A binder for the lumazine-binding protein of Stappia indica faces a site of mixed chemistry. A strand offers backbone hydrogen bonds and aromatic side chains, while a neighbouring helix and loop put nonpolar surface among charged groups that are costly to bury without partners. All structures and binding changes here come from computation, not from the lab.

Target sequence: MSAQLQESYRQVAAAAEAYAIAFHQGDTDELGRLFLPDCKLQFVEDGALRCFAASDWIDLVGSRASAAEQGHAPDFRLASLELAGPDCAAVTIEMTSPPNRFRDVLHLLRIDGTWRIVAKAFHRDLAG

Starting nanobody: QVQLQESGGGLVQAGGSLKLSCTASGLISGFEFMGWFRQIARKKREFVASIFVADGETNYLDSVKGRFIISRDDAKNTLYLQMNSLKPEDTAVYYCAALGETTSGNVTTLKIYWGQGTQVTVSS

Folding the sequences together gives this model.
Amino acid sequence: MSAQLQESYRQVAAAAEAYAIAFHQGDTDELGRLFLPDCKLQFVEDGALRCFAASDWIDLVGSRASAAEQGHAPDFRLASLELAGPDCAAVTIEMTSPPNRFRDVLHLLRIDGTWRIVAKAFHRDLAG
Amino acid sequence: QVQLQESGGGLVQAGGSLKLSCTASGLISGFEFMGWFRQIARKKREFVASIFVADGETNYLDSVKGRFIISRDDAKNTLYLQMNSLKPEDTAVYYCAALGETTSGNVTTLKIYWGQGTQVTVSS
């Protein structure tokens, strides 16, 4: 692995972990720095496609008590990380935020030297 | 379409109270979220308080906890914010927000709809 790809791997992993921590804390400022504001968050409910813009989803996250405020420890795992060159990545991350368990698929691009989440698709289960 | 109309803003002395109202009409999504946000001059809009109608969960910005009370009258589809012990730093435009849906083809987009805002000014 080239030194450039090694550094990209570390940076993408750090961005994915920052996302999981920010979500756990309900840190909407950090979420806003990580997400491209107009990017889509998409999921399927009852067989139908549903979506948010990231900015609306972040406002909704900030409008509930976070898992941290409810007294839960952070509980997440990077399940996979794939680089598609020095400026493109995909990450699968599993997070438990009781009563929910999330499996997120994140697409990240390096824009002006910073890795940003530019798309999210996810699946939600009940934990346990 | 979701339409939101705020009222109750105005000028008040520090330590005073105001009660804001917001009446919502139109389509309401499967997320029963309503809330208040505020914009202090030259800053980003910030969360103030929310209510999730299905379970009655309320949440507050830390700096307003114990001073502000969000409530809802389901029969009137009206959201309230009782603001007590007001401080000059509470001076802002206050916006009502509600979660709505729009459908285009086979895609449903979830969106937060905003009122036009009501000015609250707290003098020292």

Residues are numbered sequentially along each chain, not by an antibody scheme, and all substitutions are in the binder. At the start, binder CDR3 pairs with the backbone of target L49 and C51, while CDR1 and CDR2 lie against target L60, S63 and R64.

## Design 1

Here T108F+I112S sharply lowers predicted binding. Before the change, binder T108 hydrogen-bonds to the target strand and I112 rests on target D56. Afterwards the model finds no reliable binding arrangement, so neither substitution can be singled out.

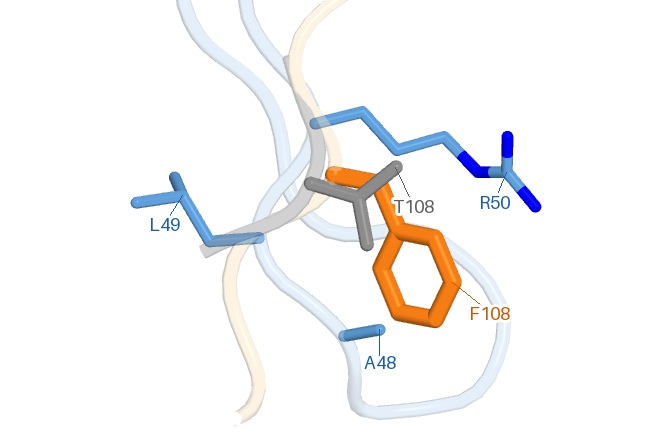
T108F beside target A48, L49 and R50, with the old side chain gray, the new one orange and the target blue. Dashes in these pictures mark polar contacts in a single prediction; the discussion ignores those that don't recur across predictions.

## Design 2

The F52T+L99I+L110E variant's predicted affinity falls steeply, again without a dependable pose. Binder F52 originally covers target L60 and R64, while binder L99 and L110 meet target F52. Removing a ring and placing a charge beside aromatic residues could both be costly.

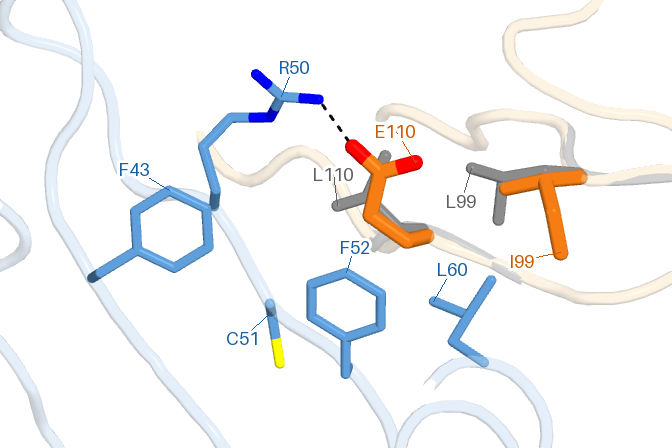
L110E and L99I near target F43, R50, C51, F52 and L60.

## Design 3

With F31V+N59S, the binder is expected to fall far behind the working design. Position 31 has no lasting target contact either way. Binder N59 lies against target R64 and hydrogen-bonds to the A65 backbone, whereas the shorter serine only grazes them, suggesting that reach matters.

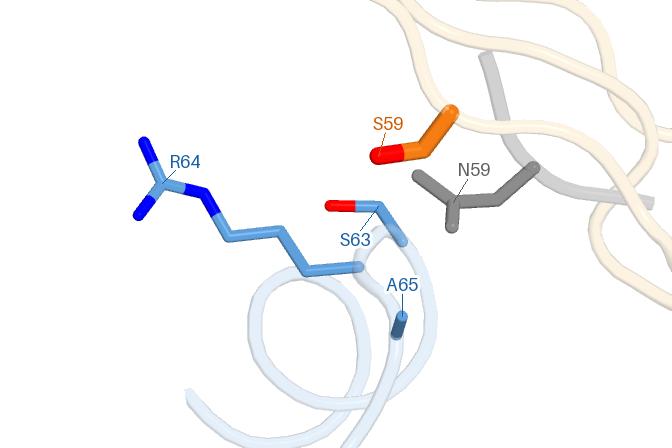
N59S beside target S63, R64 and A65.

## Design 4

The model says F52W+K111R strengthens the interface. Binder W52 still covers target L60 and R64, plausibly more fully with its larger ring, and binder I112 now reaches target L60. Position 111 only brushes target D56 before and after. Both substitutions enter the working design.

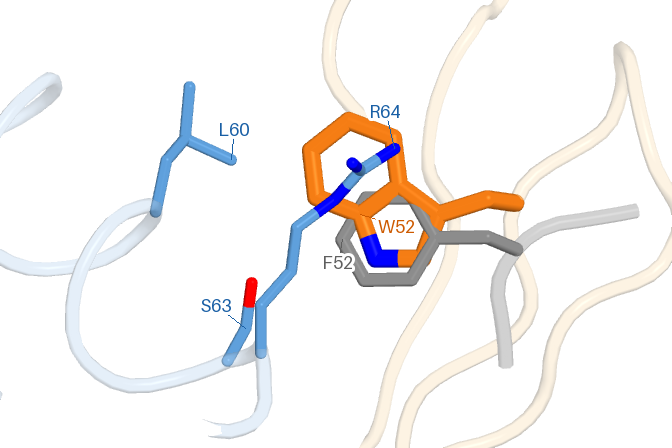
F52W against target L60, S63 and R64.

## Design 5

For T108I+T109Y, the predicted verdict is stabilizing, and both are carried forward. The partners stay the same: binder 108 bonds to the backbone of target L49 and C51 and leans on R50, while binder 109 rests on target C51. Larger, less polar side chains may bury this strand better.

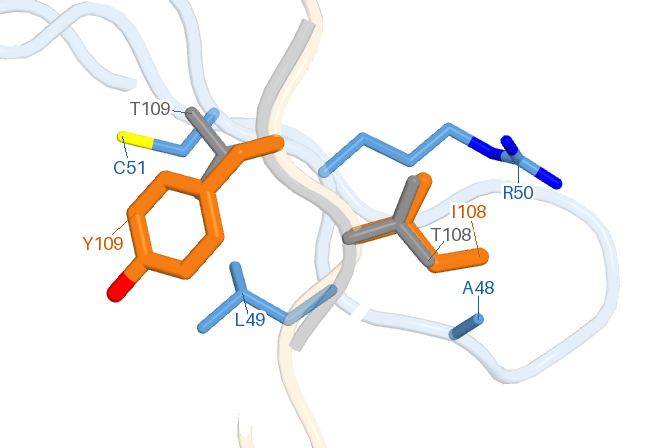
T108I and T109Y along target A48, L49, R50 and C51.

## Design 6

Here S50T+I108M+L110V greatly reduces predicted binding. Binder T50 and M108 keep the existing hydrogen bonds, but the shorter V110 trades target F43 for R50, and binder F33 loses target S63. Intact backbone pairing appears insufficient by itself.

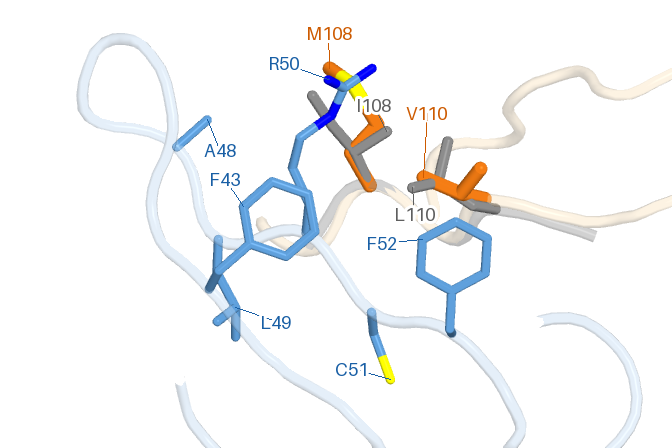
L110V and I108M beside target F43, A48 and L49 through F52.

## Design 7

The M34L+I112F variant's computed affinity decreases. Position 34 stays off the target. Binder F112 adds contact with target D59 and a backbone hydrogen bond to D56. However, binder D55 loses a salt bridge to target R64 and binder N59 its bond to target A65, perhaps outweighing those gains.

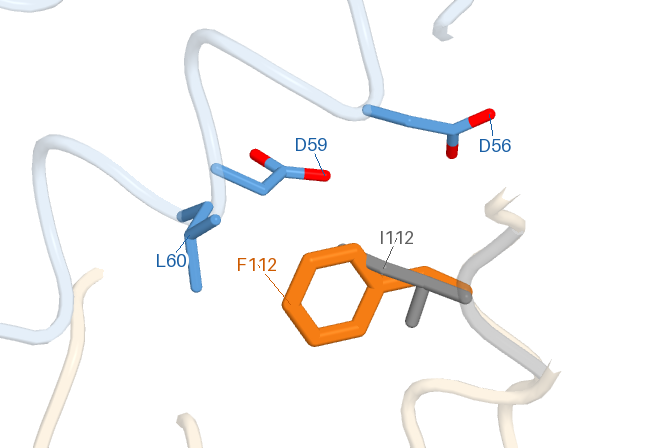
I112F against target D56, D59 and L60.

## Design 8

Carrying F31L+E32Q, the binder should underperform the working design, by prediction. Neither position holds a target contact before or after, and binder I112 even gains target D59. The contacts do not explain the decline.

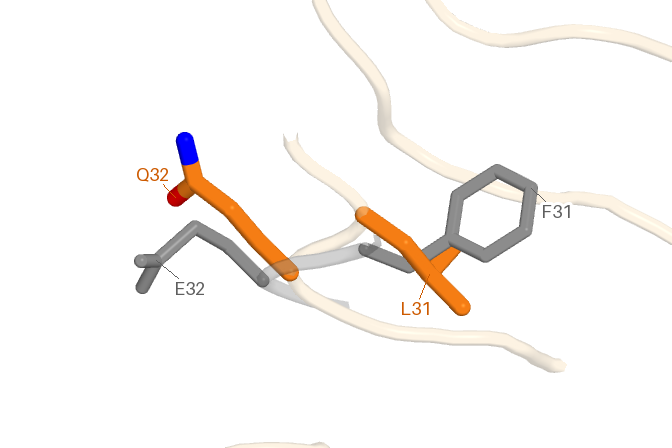
F31L and E32Q, with no target residue close enough to draw.

## Design 9

According to the model, T102E+I112F weakens the interface. Position 102 has no stable partner either way. Binder F112 again reaches target D59, but binder F33 loses target L60 and the D55 bridge to target R64 disappears. The new ring may disturb the neighbouring fit.

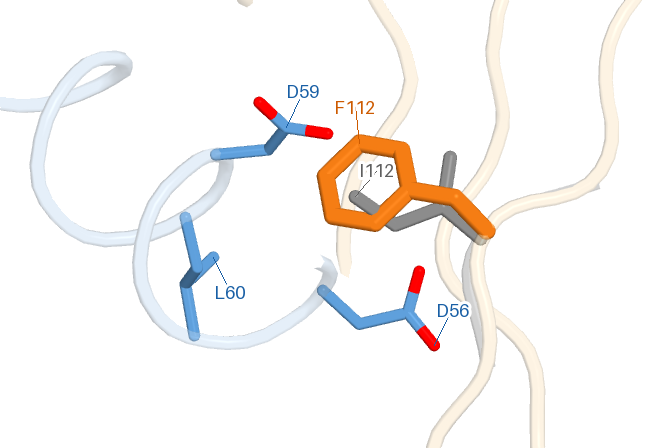
I112F beside target D56, D59 and L60.

## Design 10

The computed verdict on N59D+L110Q is strongly destabilizing. Binder D59 gives up asparagine's hydrogen bonds to the target backbone, which a carboxylate cannot donate. Binder Q110 keeps target C51 and F52 but loses F43. A salt bridge forms between binder R45 and target D59, while the one from binder D55 breaks.

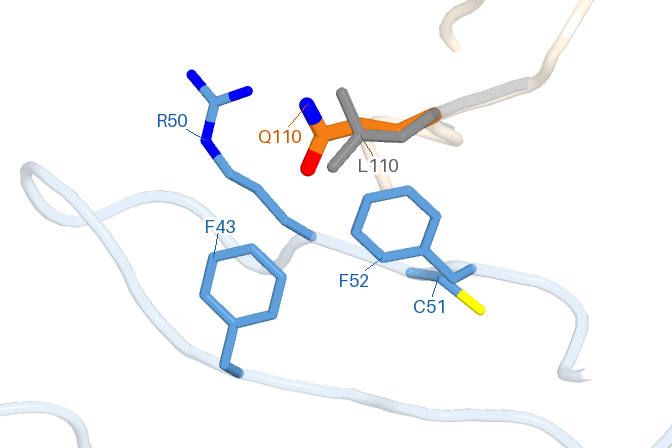
L110Q near target F43, R50, C51 and F52.

## Design 11

Here F33G+W52F keeps predicted binding about steady, and the working design stands. Glycine abandons target L60 and S63, but binder F52 touches both, and binder E57 gains a hydrogen bond to target A65. The ring at 33 seems dispensable in this setting.

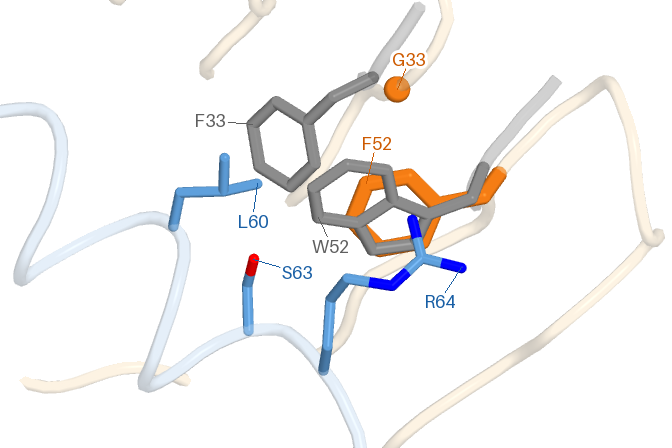
W52F and F33G beside target L60, S63 and R64.

## Design 12

The F33L+E57F variant's modelled affinity drops sharply. Binder L33 scarcely reaches target L60 and S63, and F57 leaves the interface. Target R64 loses its salt bridges to both binder E57 and D55, a likely cost since even glycine can be accommodated at 33.

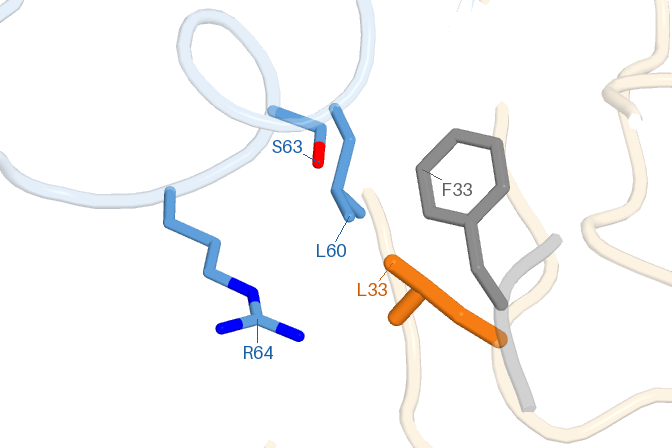
F33L near target L60, S63 and R64.

## Design 13

With M34L+L110F, the binder is expected to track the working design closely and does not replace it. Position 34 remains out of contact. Binder F110 keeps target F43, C51 and F52 and adds R50, but binder E101 loses its salt bridge to that arginine, possibly an even trade.

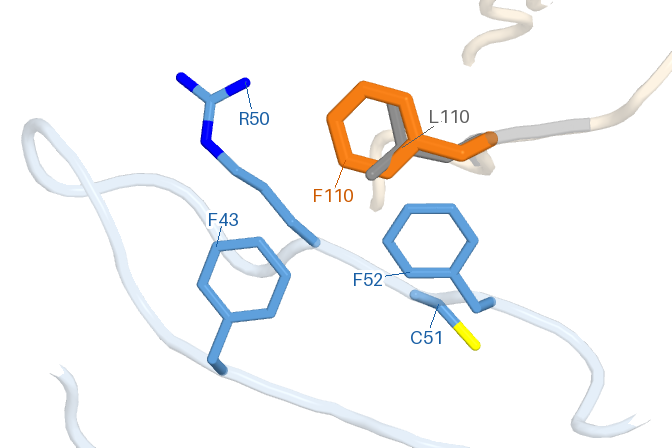
L110F against target F43, R50, C51 and F52.

## Design 14

The model finds that W52F+R111K+I112F greatly weakens the interface. Binder F112 adds target D59, and position 111 stays marginal. Binder F52 holds only target R64, losing L60 and S63, while binder F33 also loses target L60 and the D55 bridge breaks. Poorer coverage of the helix may be responsible.

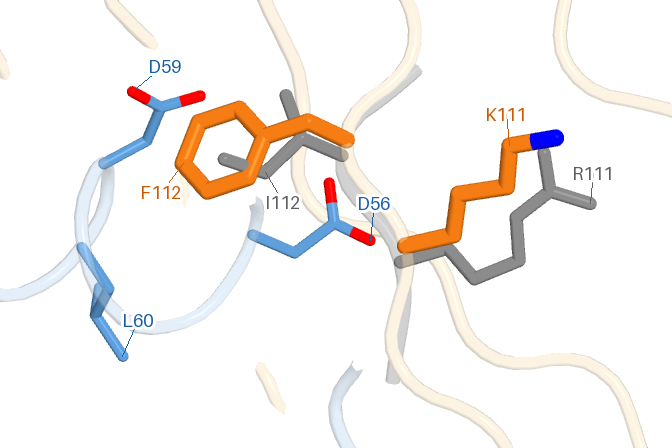
I112F and R111K near target D56, D59 and L60.

## Design 15

For E57V+R111N, the prediction is strongly destabilizing. Position 111 hardly meets target D56 in either form, but valine cannot replace binder E57's salt bridge to target R64. Together with design 12, this suggests the arginine needs that acidic partner.

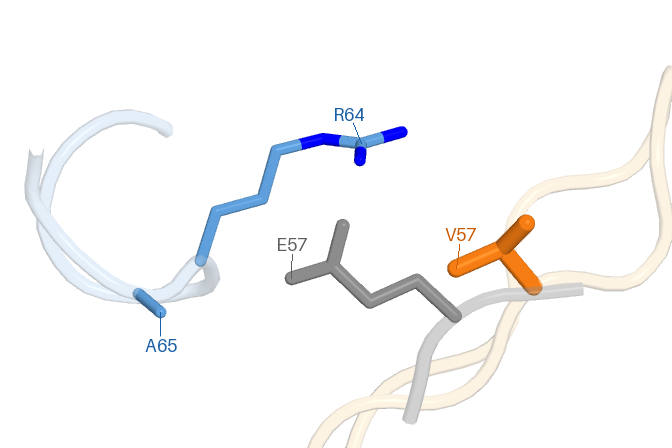
E57V near target R64 and A65.

## Design 16

Here F31L+F33G+I112F raises predicted binding, and all three join the working design. Position 31 stays off the target, and G33 gives up target L60 and S63. Binder F112 spans target D56, D59 and L60, with a backbone hydrogen bond to D56, while binder W52 settles against target S63. Every earlier design with F112 retains F33 and fares worse, so removing one ring may make room for the other, though no variant isolates this.

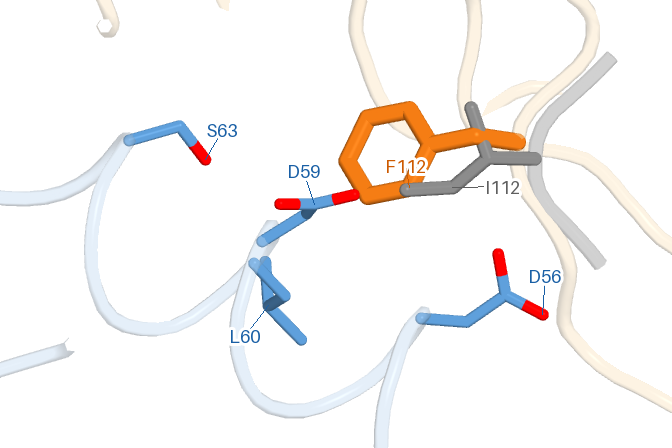
I112F beside target D56, D59, L60 and S63.

## Design 17

The N59R+L110R variant's predicted affinity is roughly maintained, leaving the working design unchanged. Binder R59 swaps a backbone hydrogen bond from target A65 to G62 and forms a salt bridge with target E69. Binder R110 loses target F43 but keeps C51 and F52. Gain and loss may cancel.

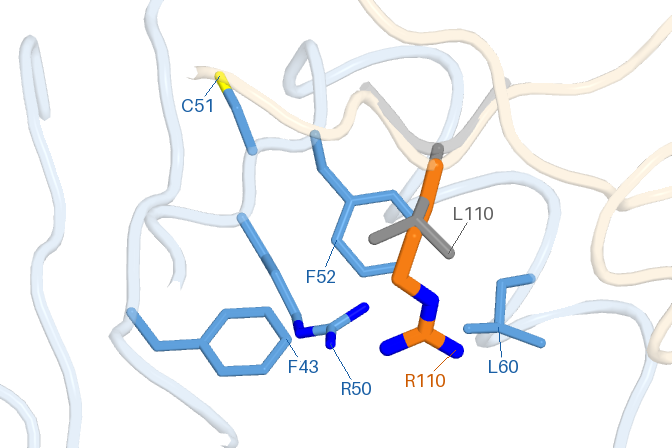
L110R near target F43, R50, C51, F52 and L60.

## Design 18

With W52F+L110F+F112I, the binder is predicted to trail the working design badly. Positions 52 and 110 keep their partners, but binder I112 touches only target D56. With G33 present, this may leave the helix too thinly covered. Binder K44 also loses its salt bridge to target D29, and binder D62 sits near the like-charged target E69.

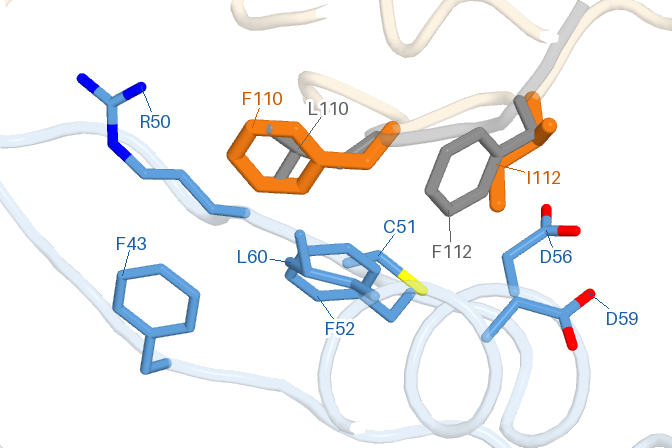
L110F and F112I near target F43, R50, C51, F52, D56, D59 and L60.

## What the predictions favor

The best overall is design 16, carrying F31L+F33G+F52W+T108I+T109Y+K111R+I112F. Its modelled interface is confident, and its predicted binding is far better than at the start.

Final sequence: QVQLQESGGGLVQAGGSLKLSCTASGLISGLEGMGWFRQIARKKREFVASIWVADGETNYLDSVKGRFIISRDDAKNTLYLQMNSLKPEDTAVYYCAALGETTSGNVIYLRFYWGQGTQVTVSS

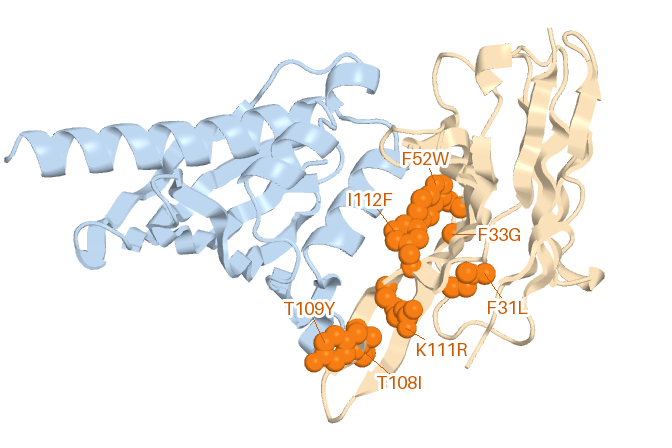
The final complex, with the target pale blue, the binder pale orange and side chains differing from the start as orange spheres.

Along the target strand, the predictions favor backbone pairing through binder 108 and 110, with isoleucine at 108 and tyrosine at 109. Leucine at 110 covers target F43 and F52, and phenylalanine or arginine is tolerated in certain combinations. Over target L60, they favor tryptophan at binder 52 and phenylalanine at 112, the latter accompanied by G33 and L31.

Around that core, the favored design pairs charges: binder D55 and E57 with target R64, E101 with target R50, K44 with target D29, and R45 with target D59. Binder 59 appears to need a side chain that can reach the target backbone and donate a hydrogen bond, such as asparagine or arginine.

The predictions discourage nonpolar replacements for binder E57, serine or aspartate at 59, valine, glutamine or glutamate at 110, and phenylalanine at both 33 and 112. Because these substitutions are always tested in company, each warning is an inference.